Mutating a minibinder against a SnoaL-like domain-containing protein

The target was a SnoaL-like domain-containing protein from the Terrabacteria group.

Target sequence: MSARGAIENVLNRYSIAYDDNDMAEMADTFAEDAVLTMRIAGGDLIGPFEGKPAVMKLMTDSLASQTDQRRHVTTNVAIRKETEDAATVTSYLTLISVQDGKATLLSTAKYEDELVREGDGAWRFTKRHIELDLPY

Starting binder sequence: KLDIKELRKAAKKGGDSLEDKLDRLFIEFILIQFEAKKKYMKAEAKKNGDPTPTEDEVKAFFHPGAV

The predicted pose of the binder on its target:
Amino acid sequence: MSARGAIENVLNRYSIAYDDNDMAEMADTFAEDAVLTMRIAGGDLIGPFEGKPAVMKLMTDSLASQTDQRRHVTTNVAIRKETEDAATVTSYLTLISVQDGKATLLSTAKYEDELVREGDGAWRFTKRHIELDLPY
Amino acid sequence: KLDIKELRKAAKKGGDSLEDKLDRLFIEFILIQFEAKKKYMKAEAKKNGDPTPTEDEVKAFFHPGAV
């Protein structure tokens, strides 16, 4: 049986949690051994941020450095491979900043994700790679 | 809030605790983003026949954060 809704919802929870400053919820989207990487405009690989503590440090420090409201709008969610307990997912990001009455497009990206269903039945990221199109 | 000169100094500081290593990883992340932004803005200025932007000019358009 496909768990498409549950898998897709992990992507949604990641974005909403960051944008709402809910770091406990965001942490719950990652496996303990999760790895995050990024590439900016086809440049060198950034990271790896290995393990949930490193990933969450990146998230909390990034959020603390912001003064705006962000909207990580995830679309075009395509489940590439799926087993009962694992999935590979591609999606797009449209990143918007809202500040001083203005919404500004900051950049776009492609997410390349790997998720597993853990023993508690929850799906979690084991890998998130972010192909960021432009620096912002 | 972000001071690029101070971040460059902080990137060179020693320290072996987990917290120190994670701090440097974050600092490196910010600096790489900033250098990518400089490169992009420099290329756009050259395309338009404009002078190379200063770091202060780049900082004015720099909006780092998690993706």

All structures and binding outcomes here are computational predictions, and none was measured in an assay.

The first design was E44Q+E57D. These binder glutamates, in the second and third helices, made no lasting contact with the target. The design ranked about level with the start, which remained the current lead. Neither replacement engaged the target, which probably explains the indifference.

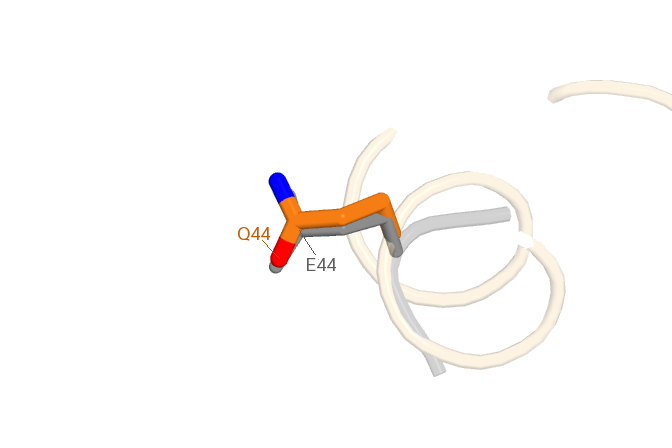
The binder's E44Q site has no target residue near enough to draw; close-ups show old side chains in gray, new ones in orange and target residues in blue. Each close-up shows one of several predicted models, with close polar atoms joined by dashes; a bond that most other predictions lack is treated as absent in the text.

V67Y changed the end of the binder's C-terminal loop. V67 lay against target M38, I130, L132 and Y136, and its backbone hydrogen-bonded to target Y111. Predicted affinity was essentially unchanged, and valine stayed. Tyrosine kept those contacts and reached target I40, but binder H63, G65 and A66 lost backbone hydrogen bonds to target R70, Y136 and Y18, respectively. The extra nonpolar contact may have been offset by a less well seated loop.

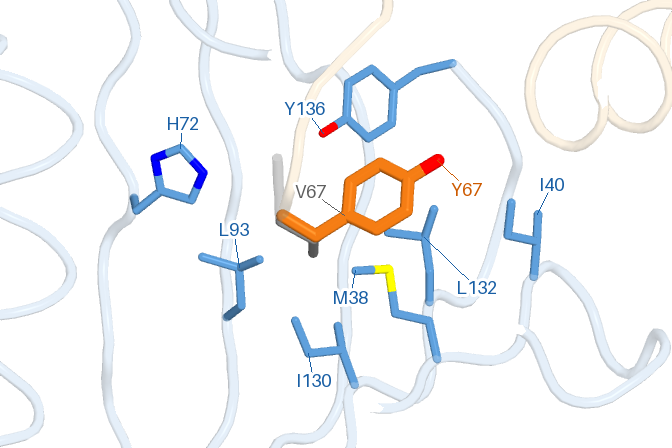
V67Y is shown among target M38, I40, I130, L132 and Y136.

P64N altered the same loop, where the backbone of P64 hydrogen-bonded to target R70. The design performed like the current lead in silico and was not kept. Asparagine preserved that bond and added one to target S65. However, binder H63 and A66 lost backbone bonds to target R70 and Y136, and binder V67 traded target L132 for L93. Gains and losses seemed to cancel.

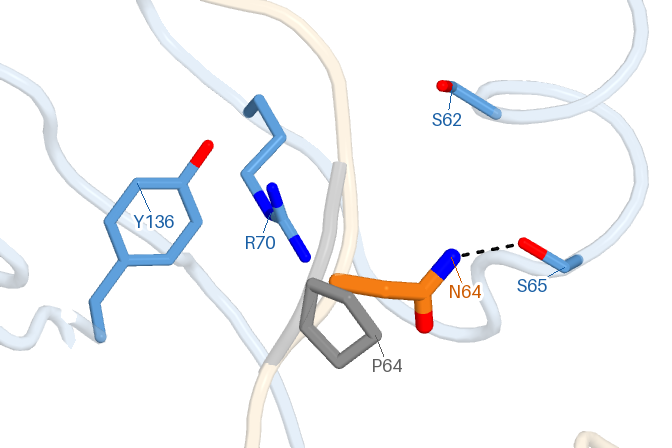
P64N is shown with target S62, S65, R70 and Y136.

In H63K+V67P, two loop residues changed together. H63 rested against target L106 and Y136 and made backbone hydrogen bonds to R70 and Y136, while V67 sat among target M38, I130, L132 and Y136. Predicted affinity rose sharply, and this design became the current lead. K63 kept both backbone bonds and exchanged the ring's packing for a hydrogen bond to target Q99. P67 retained target M38, I130 and the Y111 bond and added a backbone bond to Y14, although it left L132 and Y136. Binder A66 also lost its bond to target Y136. The new polar contacts and a stiffer tail may both have helped, but neither mutation was tested alone.

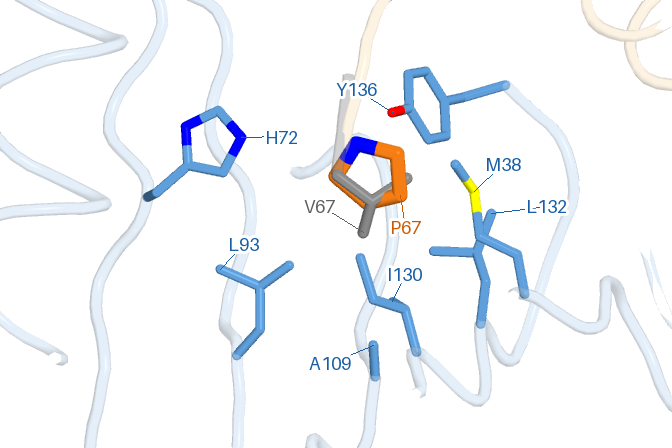
V67P is shown with target M38, H72, L93, I130, L132 and Y136.

Next came F29W+K63I. Binder F29, in the second helix, nestled against target M38, F49 and L58, and K63 hydrogen-bonded to target Q99, R70 and Y136. The pair underperformed the current lead in silico and was dropped. W29 extended its contacts to target I40 and I46. I63 met target L106 and kept the Y136 bond, but lost those to Q99 and R70. Either the missing bonds or the bulk of tryptophan could have been responsible.

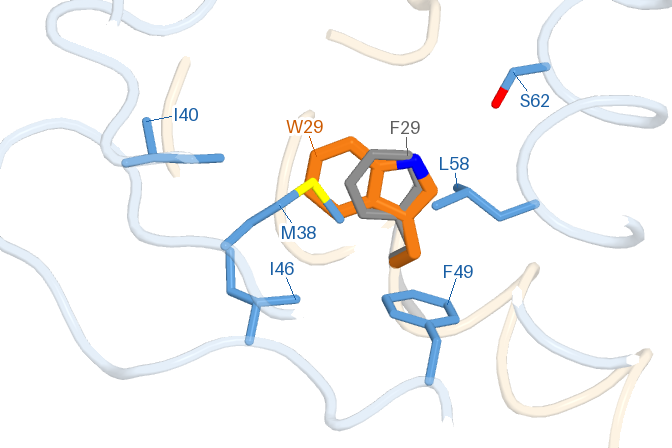
F29W is shown with target M38, I40, I46, F49 and L58.

G65L placed a side chain on a binder loop glycine whose backbone hydrogen-bonded to target Y136. This design ranked far worse and was discarded. Leucine touched target M38, I40, L132 and Y136, and other packing appeared nearby, but the glycine's hydrogen bond vanished. So did the backbone bonds from binder K63 to target R70 and from binder A66 to target Y18. Glycine allows close approaches and backbone angles that leucine does not, and the loop probably needed that freedom more than added nonpolar surface.

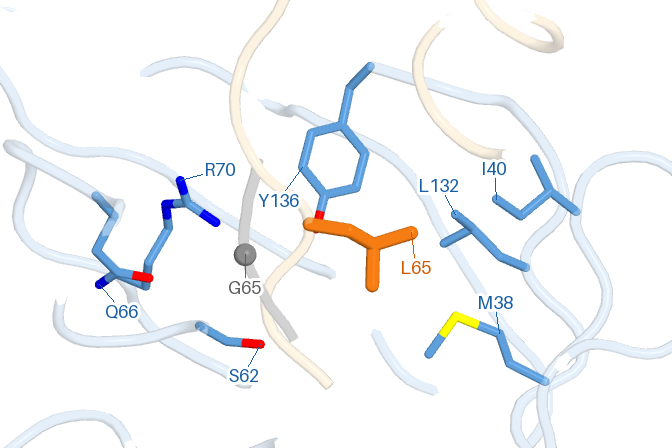
G65L is shown with target M38, I40, R70, L132 and Y136.

A66E mutated the neighboring binder alanine, which touched target Y18 and M59 and made backbone hydrogen bonds to Y18 and H72. Predicted affinity fell, so alanine was retained. Glutamate still lay against target Y18, but lost M59 and both hydrogen bonds. A carboxylate is costly to remove from water, and it likely suited this partly nonpolar site poorly.

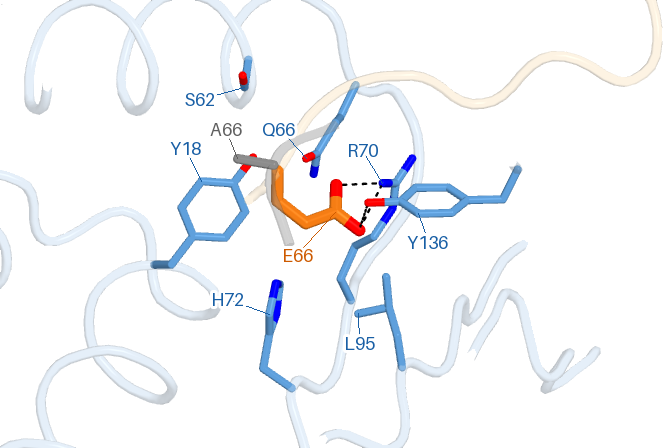
A66E is shown with target Y18, S62, Q66, R70 and H72.

L25Q moved to the binder's second helix, where L25 leaned on target F49. The design was superior by the score and became the current lead, now carrying H63K, V67P and L25Q. Glutamine maintained the F49 contact and hydrogen-bonded to the backbone of target P48. Its methylene groups could apparently stand in for leucine while its amide satisfied a polar group on the target loop.

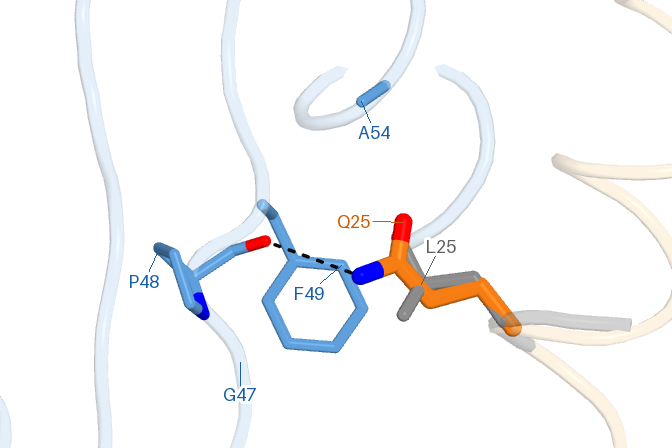
L25Q is shown with target G47, P48, F49 and A54.

L22Q made the same substitution one helical turn earlier, where binder L22 covered target P53, A54 and K57. It ranked worse than the current lead, and leucine stayed. Q22 touched only target K57 and gained no hydrogen bond. Unlike at position 25, glutamine seemed to give up nonpolar contact without finding a polar partner in return.

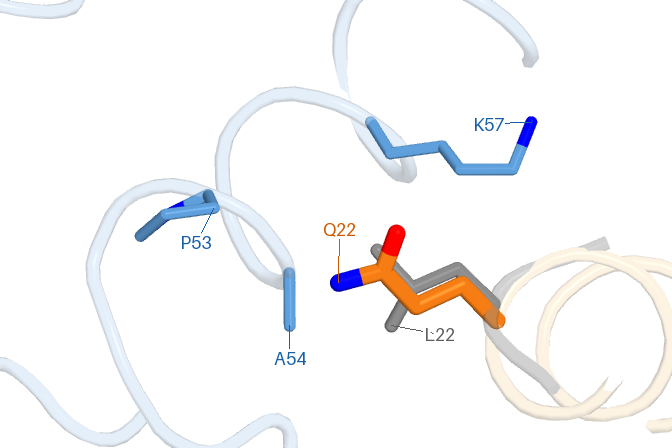
L22Q is shown with target P53, A54 and K57.

K1G+A66I paired a mutation at the binder's N-terminus, where K1 had no persistent target partner, with one at the alanine beside target Y18 and M59. There was no clear change in predicted affinity, and neither was adopted. G1 stayed clear of the target. I66 preserved the backbone bonds to target Y18 and H72 and extended its packing to L58 and S62. Binder P67 gained target L132 but lost its bond to Y111, which may have offset the added contact.

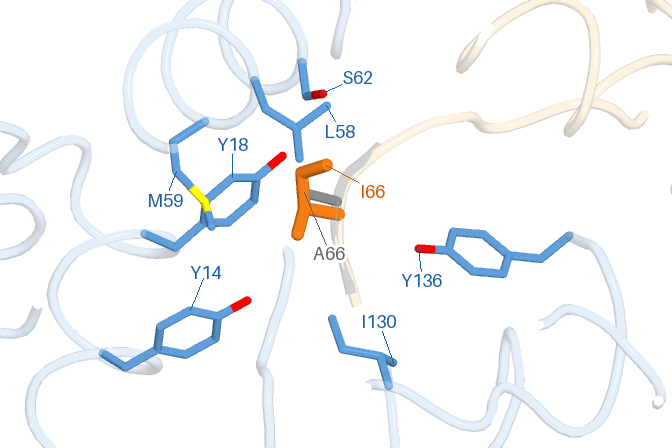
A66I is shown with target Y18, L58, M59 and S62.

K63R+P67V revisited two binder loop positions. K63 had its side-chain bond to target Q99, and P67 touched target M38 and I130 with backbone bonds to Y14 and Y111. The design was inferior by the score, leaving the current lead in place. R63 bonded to target S97 instead of Q99. V67 kept both backbone bonds and regained target L132 and Y136, so the contacts did not readily explain the decline. Since valine also reached Y14 here, that bond did not require proline. Loss of the Q99 bond or of proline's rigidity may have mattered, but the two could not be separated.

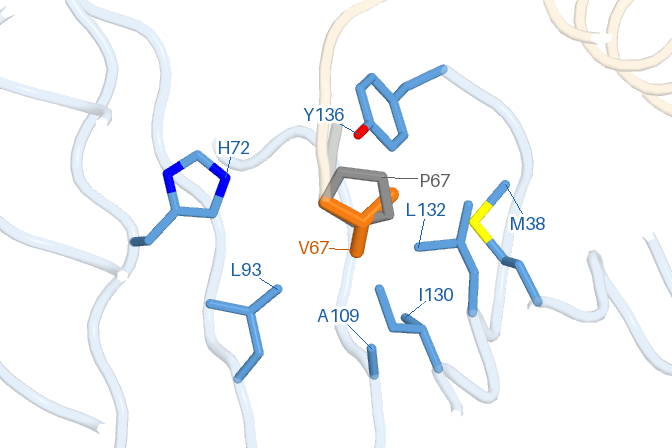
P67V is shown with target M38, I130, L132 and Y136.

A66I was then tested alone, replacing the binder's methyl group next to target Y18 and M59. It ranked about even with the current lead and was not carried forward. Isoleucine again added target L58 and S62 while holding its backbone bonds. Binder P67 picked up target L132 and Y136 but again lost the Y111 bond. The site evidently had room for a larger nonpolar residue, with no net predicted benefit.

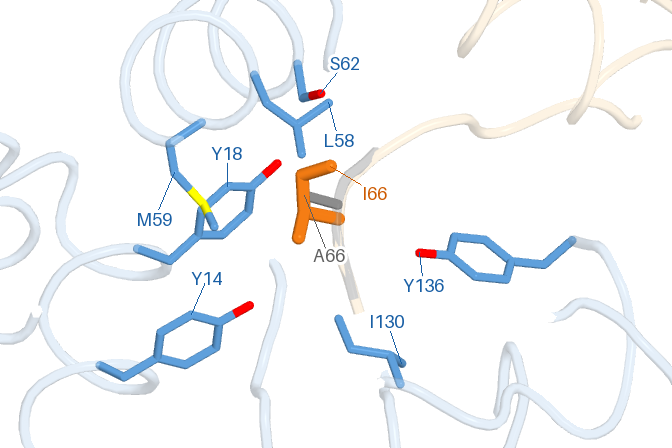
A66I is shown with target Y14, Y18, L58, M59 and S62.

D23T+A66I combined that mutation with one in the binder's second helix. D23 formed a salt bridge with target K57 but also sat near the like-charged target D61. The design neither outperformed nor underperformed in silico, and it was set aside. T23 only grazed target K57, and I66 behaved as before. Because A66I alone was neutral, D23T appeared to cost little, perhaps because attraction and repulsion were removed together.

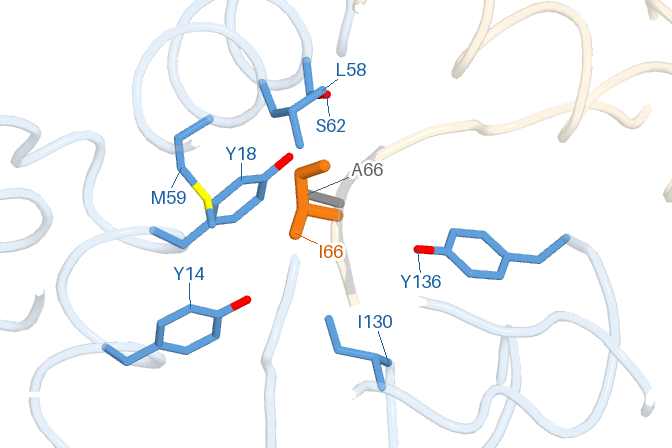
A66I is shown with target Y18, L58, M59, S62 and I130.

L2V shortened a residue near the binder's N-terminus. L2 had touched target S65 in the starting design but had no stable contact in the current lead. Predicted affinity held steady, and leucine remained. Valine merely brushed target S65, suggesting a peripheral position.

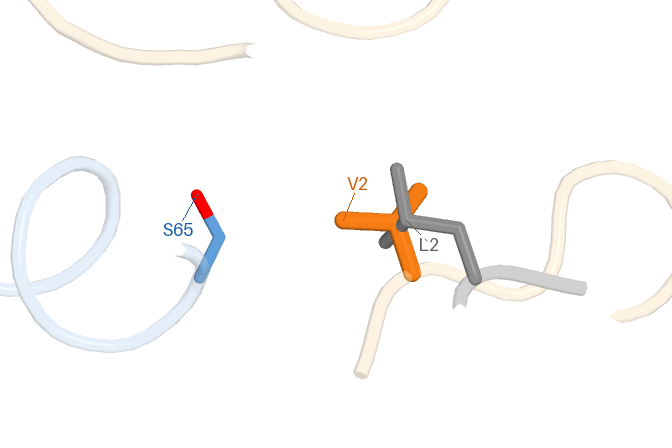
L2V is shown with target S65.

K1G+K42I replaced two binder lysines, at the N-terminus and in the second helix, neither of which consistently met the target. The design was comparable by the score and was not kept. Neither new residue formed a lasting contact, so these charges seemed unimportant to the modelled interface.

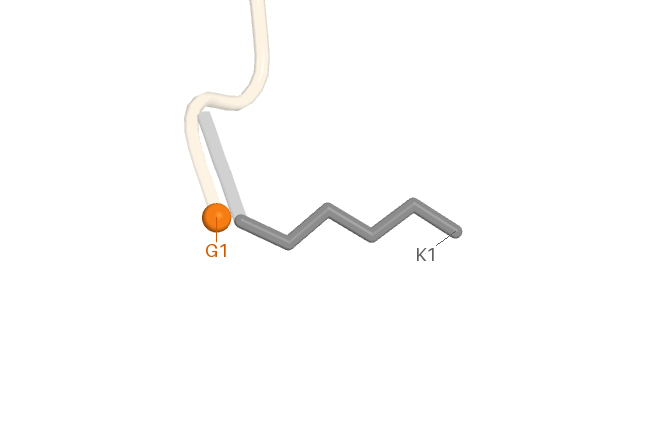
K1G is shown with no target residue close enough to be drawn.

K1G by itself removed just the unengaged N-terminal lysine. The ranking was about the same, and the current lead stood. Glycine likewise found no target partner, in line with both designs that had included it.

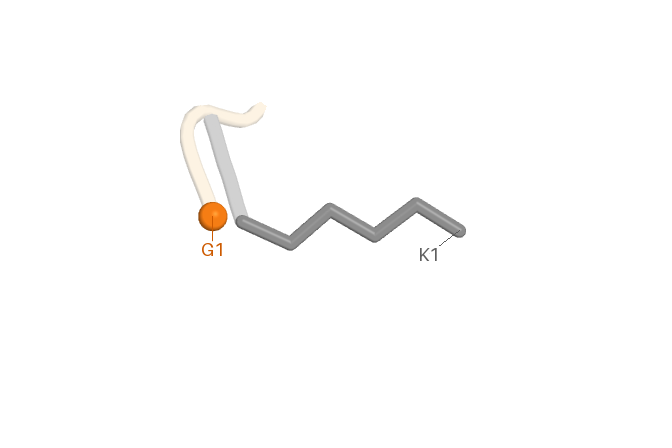
The K1G site is shown, with no target residue within drawing range.

The best design overall was L25Q+H63K+V67P, which ranked far better than the start and had a confidently predicted interface.

Final binder sequence: KLDIKELRKAAKKGGDSLEDKLDRQFIEFILIQFEAKKKYMKAEAKKNGDPTPTEDEVKAFFKPGAP

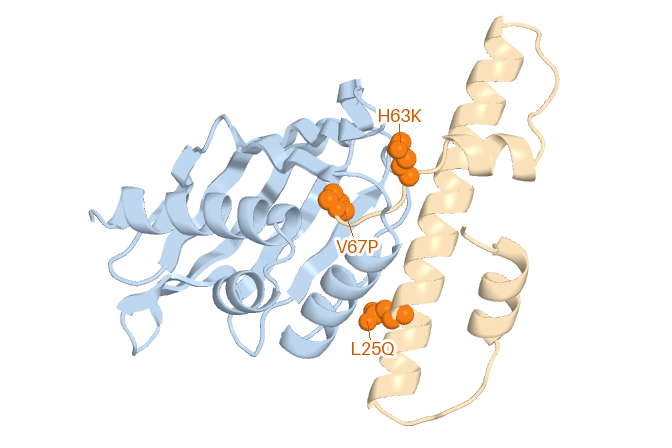
The final complex is shown with the target in pale blue, the binder in pale orange and the side chains that differ from the start as orange spheres.

The predictions favor a binder that presents a largely nonpolar helix face to this target. Binder L22 covered target P53, A54 and K57, and glutamine was a poorer choice there. Binder F26 met target L58, D61 and S62, and F29 met M38, F49 and L58. Farther along, binder I32, A36, K37 and Y40 lay against target I40, I46 and L134 to Y136, though these four and F26 were never varied. Position 25 favored glutamine, which could touch target F49 and also bond to the P48 backbone. The D23 salt bridge looked dispensable, and mutations at binder positions 1, 2, 42, 44 and 57 made little difference.

The predictions also favor a C-terminal loop whose backbone hydrogen-bonds to target R70, Y136, Y18, H72, Y14 and Y111. Lysine at binder position 63, reaching target Q99, and proline at 67, against target M38 and I130, were the best combination tried, although their separate contributions remain unknown. Position 65 favored glycine, and position 66 accepted a nonpolar alanine or isoleucine. The modelled results argue against glutamate at 66, bulk at 65 and, more broadly, trading the loop's backbone hydrogen bonds for extra packing.